Researcher: The target is small ribosomal subunit protein eS24 from Nitrososphaerota: MNIEVIQDRENPLLNRRELDLLIHYESSTPKREDLRKAISEKYGVEVERVIIEKMESLFGTRRARAHVHIYDTVEDAKRYERKHILRRHGLIMEEAKQVG

The starting nanobody, numbered sequentially along its chain, is: EVQLVESGGGVVQPGGSLRLSCAASGFTFKYNTLYWYRQAAGIERELIASIRYKGPPRYVKSVKGRFTISRDNSENTMYLQMNSLRAEDTGLYYCAKENNMIPVGGYYPNRNDLYWGQGTLVTVSS

Modelled complex:
Amino acid sequence: MNIEVIQDRENPLLNRRELDLLIHYESSTPKREDLRKAISEKYGVEVERVIIEKMESLFGTRRARAHVHIYDTVEDAKRYERKHILRRHGLIMEEAKQVG
Amino acid sequence: EVQLVESGGGVVQPGGSLRLSCAASGFTFKYNTLYWYRQAAGIERELIASIRYKGPPRYVKSVKGRFTISRDNSENTMYLQMNSLRAEDTGLYYCAKENNMIPVGGYYPNRNDLYWGQGTLVTVSS
Repeated sequence: MNIEVIQDRENPLLNRRELDLLIHYESSTPKREDLRKAISEKYGVEVERVIIEKMESLFGTRRARAHVHIYDTVEDAKRYERKHILRRHGLIMEEAKQVG
Repeated sequence: EVQLVESGGGVVQPGGSLRLSCAASGFTFKYNTLYWYRQAAGIERELIASIRYKGPPRYVKSVKGRFTISRDNSENTMYLQMNSLRAEDTGLYYCAKENNMIPVGGYYPNRNDLYWGQGTLVTVSS
């Protein structure tokens, strides 16, 4: 599997680095957590600062695209990122079912 | 795996011309910024030209107007056309690629280092 960064920019308004990735895989689509770990190791940051905002398979090509946010701090991620994405990453708890 | 293989180096007289090639594999060639570096004996490698996915090529002052960097995306090959060669152009010429890969096993350079070829020797002497 090869992961290329095809775009890399700073967004100082949201205290984050934004990456666009092109992923070439041989057998199965990459898992979000495996991608987060690889990114955290590449950039030397805590995995909690690495958010996979979107990942799409490119049908029939064994390629995927991902949009990634790397926040300056975990607190910035919790402040600026959308809640359903934070829940998907385990950074906030799932809301309990409302009785009623 | 990223691979960069230079060729086309040789011995040439001052005022002469050479064309270097860099054959590339293991990445999506057209999206990548590629570089030519050179290293004279006893000196650190120096950047001499770069070519980006978008935008014009860039050159250091000492080669501008004499050297032309180009790429053929269908052949995954970058070129350096060197004209009006001078003795000071003698050195080992390296192809390099930006470090835009995220490691998933295998060998990768440190995160602040480029991907390098092995170099091709250019000697300009009378």

Modeller: All structures and binding outcomes here come from computation, not measurement.

Researcher: The first round changes binder Asn99 to Gly in CDR3. The asparagine hydrogen-bonds to target Lys42. Is that a help, a hindrance, or neither?

Modeller: A predicted help, so this becomes the current lead. Gly99 only grazes Lys42, but the binder shifts. Its Lys30 forms a salt bridge with target Glu10, and its Tyr31 meets target Glu10 and Arg17, while its Thr28 loses hydrogen bonds to target Glu4 and His24. Glycine's small size or flexibility may allow this new seating.

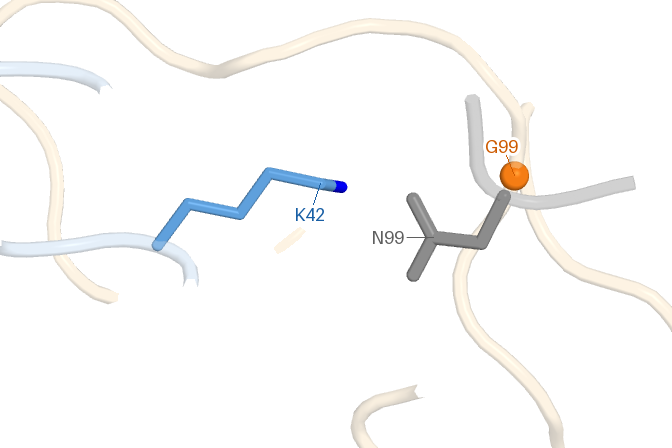
Binder Asn99 to Gly near target Lys42, with the old side chain gray, the new residue orange and the target blue. In every panel, a dashed line is a polar contact in that particular model; the text follows the consensus of the predictions, so the two can differ.

Researcher: Binder Met101, in CDR3, lies against target Asn2, Ile3 and Glu4, and its backbone bonds to Lys42. Is binding impaired by Met101 to Trp?

Modeller: Yes, in the prediction. Tryptophan keeps the backbone bond but rests only on Asn2, and binder Arg52 loses its salt bridge to target Glu41. The bulky ring may push the binder out of position.

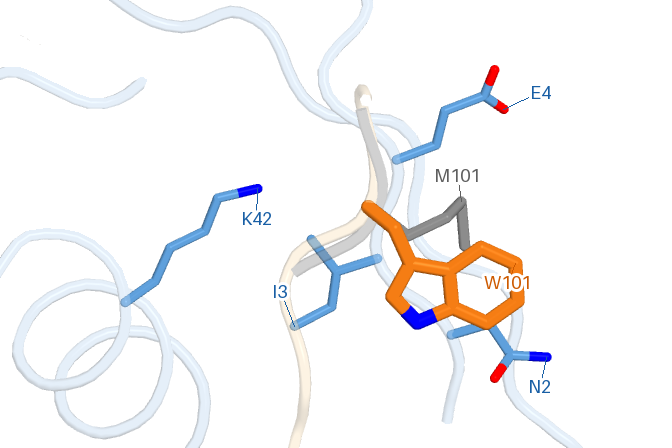
Binder Met101 to Trp, with target Asn2, Ile3, Glu4 and Lys42.

Researcher: Binder Pro103, also in CDR3, just brushes target Ala38. What's the verdict on Pro103 to Asn?

Modeller: Unfavorable: much weaker predicted binding, with no reliable placement on the target. So faint a contact doesn't explain that. Proline restricts the backbone, so it may hold the loop in shape.

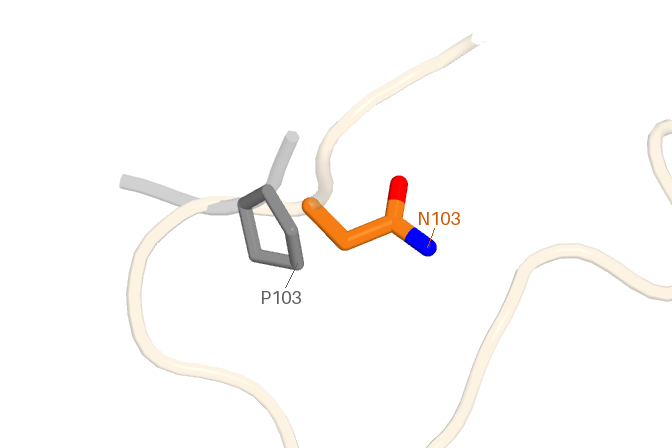
Binder Pro103 to Asn, with no target residue close enough to draw.

Researcher: In CDR3, binder Glu98 forms a salt bridge with target Lys42. Is Glu98 to Tyr predicted to improve on the current lead?

Modeller: No, a large step backward, and no dependable complex emerges. Tyrosine lacks the negative charge that probably anchors this position to the lysine.

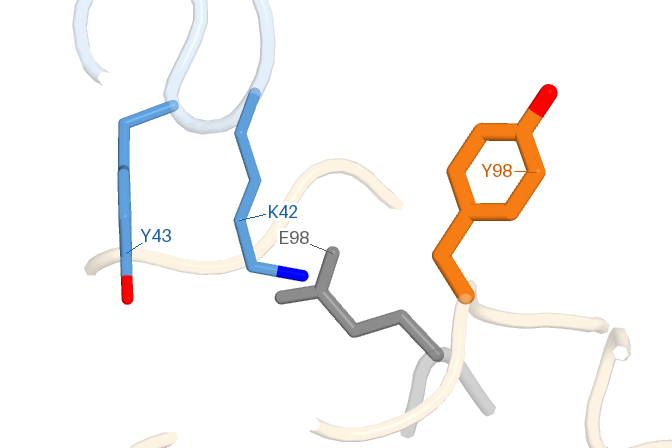
Binder Glu98 to Tyr, with target Lys42 and Tyr43.

Researcher: Binder Asn100 makes a backbone-to-backbone hydrogen bond with Val5, on a target strand. Does Asn100 to Gly help, hinder, or neither?

Modeller: It greatly hinders predicted binding and leaves the binder's position uncertain. Glycine could make the same bond, but directly after Gly99 it may leave the loop too floppy to pair with the strand.

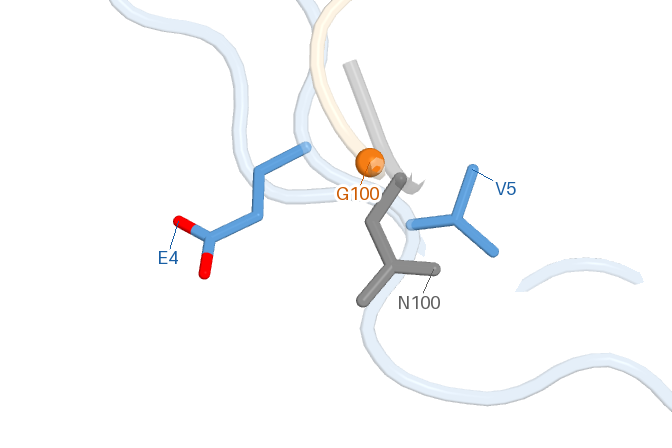
Binder Asn100 to Gly, with target Glu4 and Val5.

Researcher: Binder Gly55, in CDR2, skims target Gly44, while binder Glu98 pairs with target Lys42. Is binding impaired by Gly55 to Gln together with Glu98 to Trp?

Modeller: Yes, it's predicted to be severely impaired, with no trustworthy arrangement of the chains. Losing the acid is a plausible cause, as with tyrosine, but this round cannot separate the substitutions.

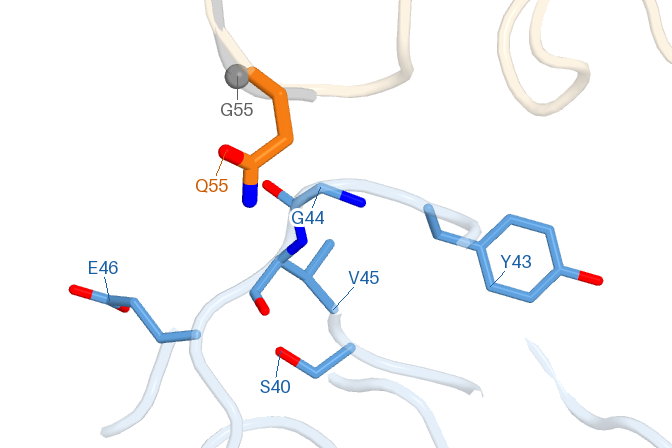
Binder Gly55 to Gln, laid onto the earlier design's pose, with target Tyr43, Gly44 and Val45.

Researcher: Binder Tyr107, in CDR3, makes glancing contact with target Glu41. What's the verdict on Tyr107 to Asn?

Modeller: Unfavorable: weaker modelled binding. Asparagine finds no lasting contact. Binder Ile102 and Pro103 gain some packing, but binder Arg52 loses its salt bridge and hydrogen bond to Glu41. The ring may help support that pairing.

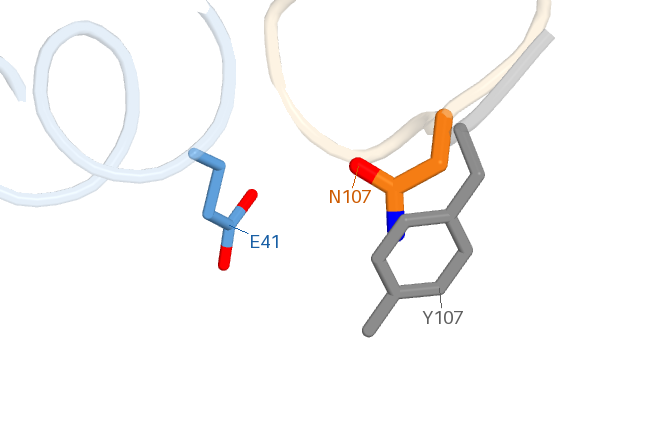
Binder Tyr107 to Asn, with target Glu41.

Researcher: In CDR2, binder Tyr53 rests against target Tyr43 and Val45. Is Tyr53 to Leu expected to be an improvement?

Modeller: No, a step backward, and the new contacts are unresolved. Leucine is hydrophobic too, so this patch may prefer the reach and flat face of an aromatic ring.

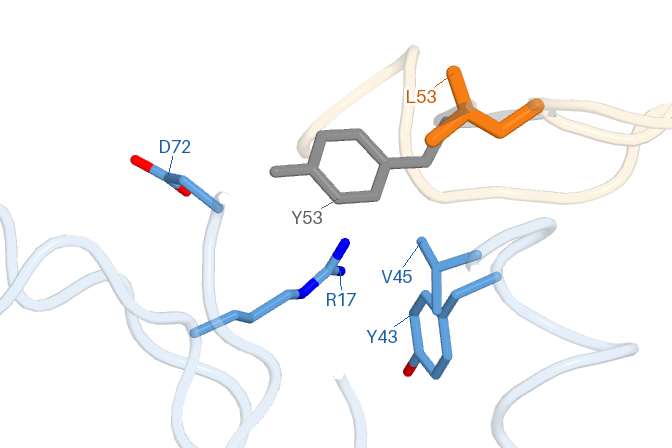
Binder Tyr53 to Leu, with target Arg17, Tyr43, Val45 and Asp72.

Researcher: Binder Arg52 bonds to target Glu41 and lies along Tyr43 and Gly44. Binder Lys54 pairs backbones with target Tyr43 and touches Gly44 and Val45. Are Arg52 to Ser and Lys54 to Ser together a help, a hindrance, or neither?

Modeller: A predicted hindrance, with no clear binding position. Serines are short and neutral, so they probably give up both the packing and the salt bridge to Glu41. Neither substitution can be blamed alone.

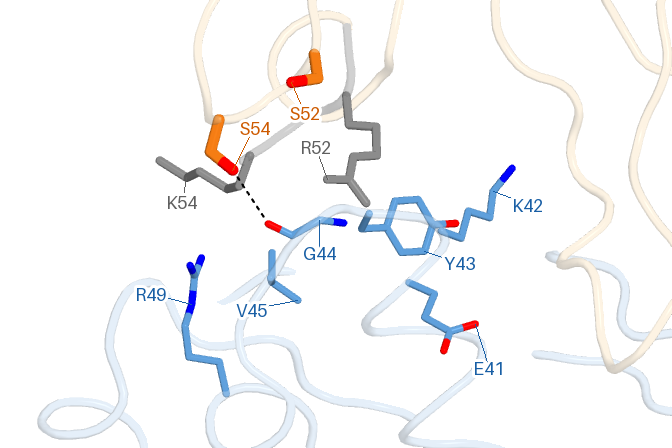
Binder Arg52 to Ser and Lys54 to Ser, with target Glu41, Tyr43, Gly44 and Val45.

Researcher: Back at binder Pro103, with its light touch on target Ala38, is binding impaired by Pro103 to Phe?

Modeller: Yes, computed binding weakens. The ring reaches target Asn2, but binder Thr33 and Met101 lose hydrogen bonds to target Lys42, and binder Ile102 leaves Ala38. That again suggests proline shapes the loop for its neighbors.

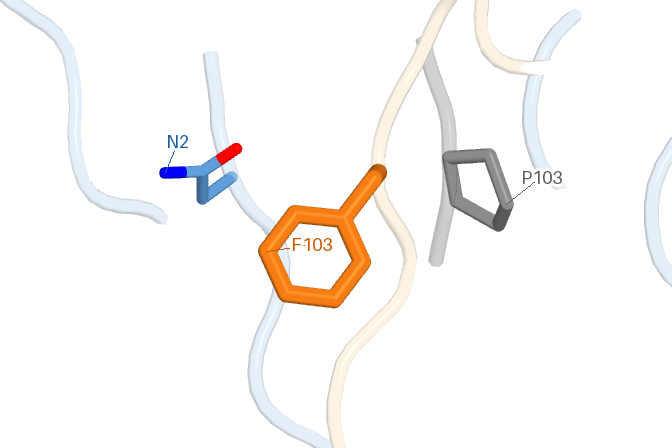
Binder Pro103 to Phe, with target Asn2.

Researcher: Binder Gly99 and Pro103 only graze target Lys42 and Ala38, respectively. What's the verdict on Gly99 to Ser with Pro103 to Asn?

Modeller: Unfavorable: weaker predicted binding, without a settled complex. Pro103 to Asn is already harmful alone and could account for the decline, so serine's own effect remains unclear.

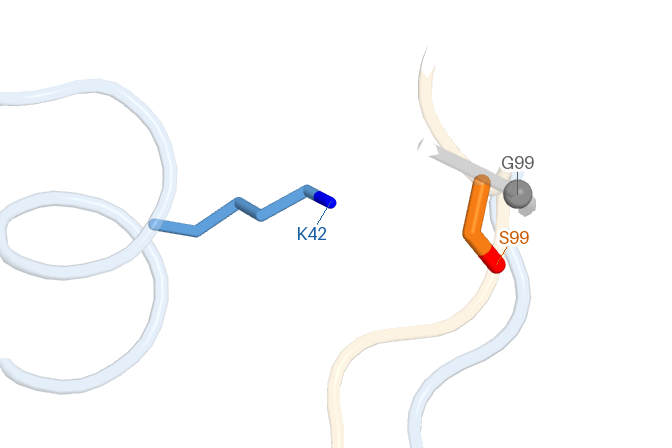
Binder Gly99 to Ser, with target Lys42.

Researcher: The current lead still carries only Asn99 to Gly. Its Tyr31, in CDR1, contacts target Glu10 and Arg17, and its Met101 lies along target Asn2, Ile3 and Glu4. Is Tyr31 to His with Met101 to Glu predicted to improve on it?

Modeller: Yes, a large improvement, and both substitutions join the current lead. His31 keeps tyrosine's packing and backbone bond to Arg17, and adds a hydrogen bond to Glu10. Glu101 gives up methionine's packing but keeps the backbone bond to target Lys42. Binder Ile102 gains contact with target Ile39, while binder Thr33 loses its bond to Lys42. Histidine may suit the acidic neighbor, and glutamate may sit comfortably in water, but neither can take sole credit.

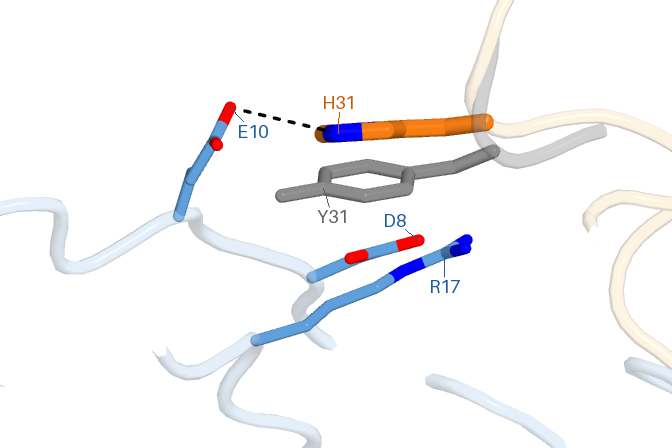
Binder Tyr31 to His, with target Asp8, Glu10 and Arg17.

Researcher: In CDR2, binder Gly55 now pairs backbones with target Gly44, and binder Arg58 forms a salt bridge with target Glu41. Do Gly55 to Gln and Arg58 to Lys together help, hinder, or neither?

Modeller: They greatly hinder predicted binding. Gln55 scarcely reaches Gly44, Lys58 has no stable partner, and binder Arg52 loses its salt bridge too. The turn may need glycine, or lysine may lack arginine's reach and bonding geometry. Their effects aren't separated.

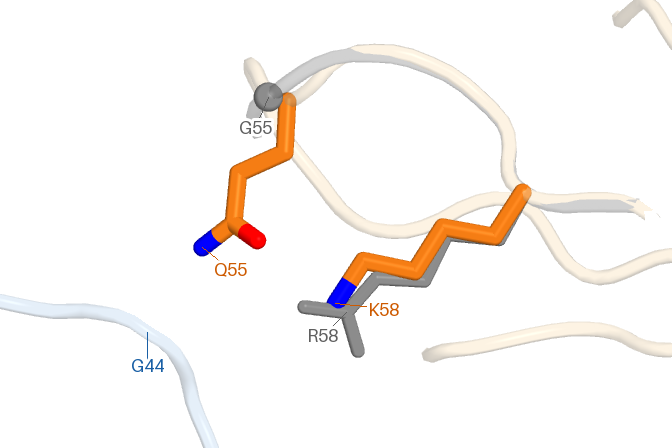
Binder Gly55 to Gln and Arg58 to Lys near target Gly44, with the old binder laid onto the new pose.

Researcher: The backbone of binder Gly99 now hydrogen-bonds to target Lys42. Is binding impaired by Gly99 to Tyr?

Modeller: Yes, heavily in the prediction, which offers no convincing placement. A large ring may prevent the loop shape that glycine allows, consistent with glycine also outperforming asparagine.

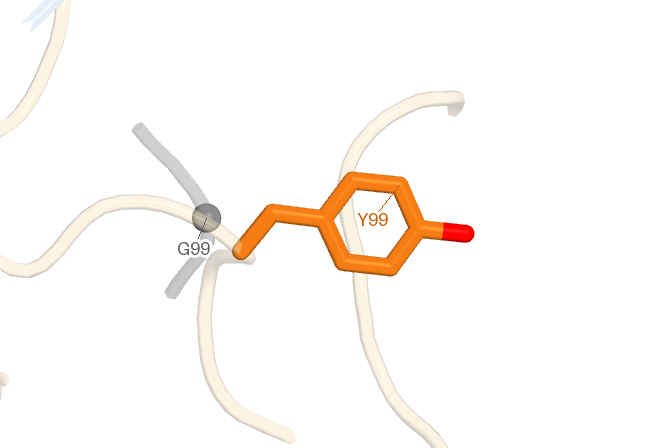
Binder Gly99 to Tyr, laid onto the earlier design's pose, with no target residue close enough to draw.

Researcher: Binder His31 engages target Glu10 and Arg17, and binder Val104, in CDR3, sits against target Met1 and Ile3. What's the verdict on His31 to Glu with Val104 to Tyr?

Modeller: Unfavorable: far weaker computed binding, and the contacts can't be trusted. Glutamate may repel Glu10, or tyrosine may crowd the space that valine fills, or both.

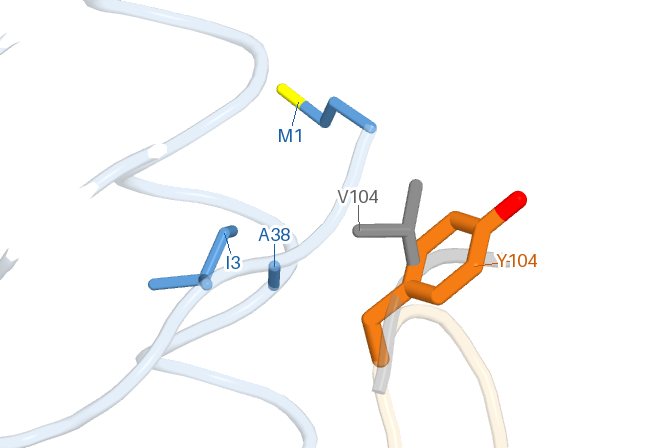
Binder Val104 to Tyr, laid onto the earlier design's pose, with target Met1, Ile3 and Ala38.

Researcher: Binder Glu98 still has its salt bridge to target Lys42. Is Glu98 to Asp expected to improve on the current lead?

Modeller: No, a large step backward, with no well-defined complex. Aspartate keeps the charge but is a carbon shorter. Taken with the aromatic replacements, this suggests the position needs both charge and reach.

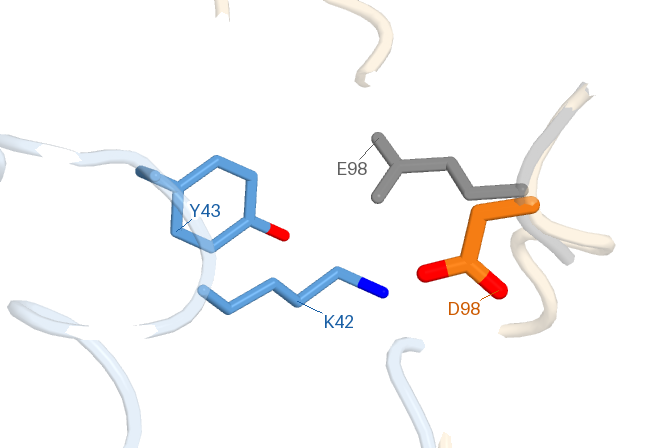
Binder Glu98 to Asp, laid onto the earlier design's pose, with target Lys42 and Tyr43.

Researcher: Binder Lys30, in CDR1, now only brushes target Glu10. Is Lys30 to Val a help, a hindrance, or neither?

Modeller: A major predicted hindrance, and the binder can't be placed reliably. That slight contact doesn't explain it. Longer-range attraction to Glu10 may matter, or branched valine may distort the loop.

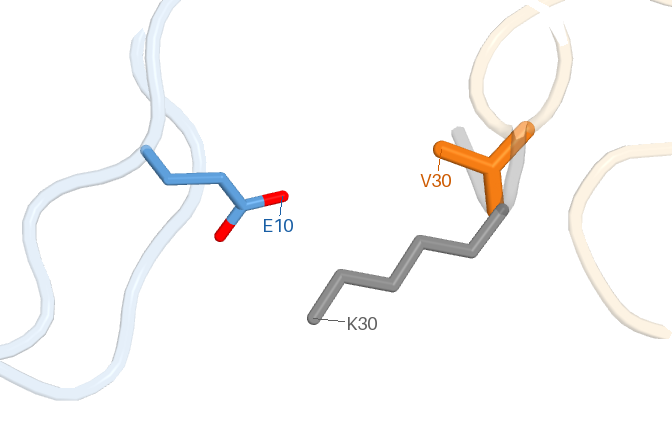
Binder Lys30 to Val, with target Glu10.

Researcher: Binder Ile102 pairs backbones with target Ile3 and nestles among target Ile3, Val5, Leu21, Ala38, Ile39 and Lys42. Is binding impaired by Ile102 to Val?

Modeller: Yes, modelled binding falls sharply. Valine touches only Ile3 and Ala38, and the backbone bonds from binder positions 100 to 102 disappear, although binder His31 picks up target Asp8. Isoleucine's extra carbon probably fills the hydrophobic groove between strand and helix, seating the whole loop.

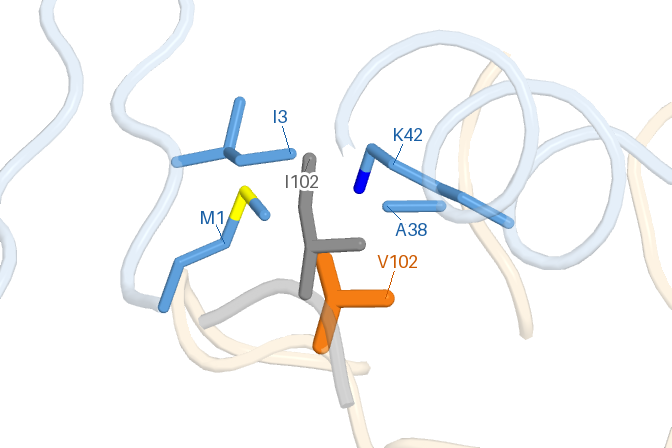
Binder Ile102 to Val near target Met1, Ile3, Ala38 and Lys42, with the old binder laid onto the new pose.

Researcher: Binder Arg52 holds target Glu41 through a salt bridge and a bond to its backbone, and lies across target Tyr43 and Gly44. What's the verdict on Arg52 to Gly?

Modeller: Unfavorable: much weaker predicted binding. Glycine hardly reaches Tyr43 and Gly44, and binder Tyr53 and Lys54 lose their hold on Tyr43. A new salt bridge from Lys54 to target Asp72 doesn't compensate. Arginine probably both matches the charge and positions the rest of CDR2.

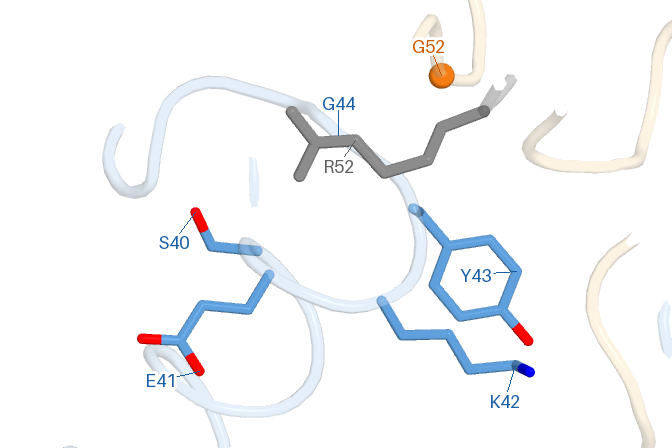
Binder Arg52 to Gly, with target Glu41, Tyr43 and Gly44.

Researcher: Which design comes out best overall?

Modeller: The one carrying Tyr31 to His, Asn99 to Gly and Met101 to Glu. It is predicted to bind far better than the starting nanobody, with moderate confidence in its interface: EVQLVESGGGVVQPGGSLRLSCAASGFTFKHNTLYWYRQAAGIERELIASIRYKGPPRYVKSVKGRFTISRDNSENTMYLQMNSLRAEDTGLYYCAKEGNEIPVGGYYPNRNDLYWGQGTLVTVSS

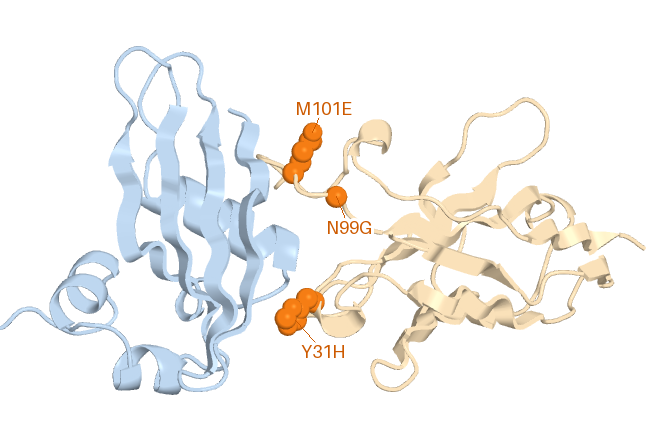
The final complex, with the target pale blue, the binder pale orange and the side chains that differ from the start as orange spheres.

Researcher: What does this target want from a binder?

Modeller: The predictions favor a CDR3 that pairs its backbone with target Ile3 and Val5 and fills the adjoining hydrophobic groove with isoleucine at binder position 102. Glycine at 99, asparagine at 100 and proline at 103 appear to keep that loop in shape.

They also favor long, charged side chains facing the target helix: binder Glu98 for target Lys42, and binder Arg52, probably aided by Arg58 and Tyr107, for target Glu41. An aromatic ring at binder position 53 suits target Tyr43 and Val45. Near target Glu10, binder Lys30 is preferred to valine, while binder His31 and Glu101 are supported only as a pair.

The predictions argue against bulky rings at binder positions 98, 99, 101 and 103, and against shortening Glu98 or Ile102 by even one carbon. They also caution against treating a residue as free to change just because it has little contact with the target.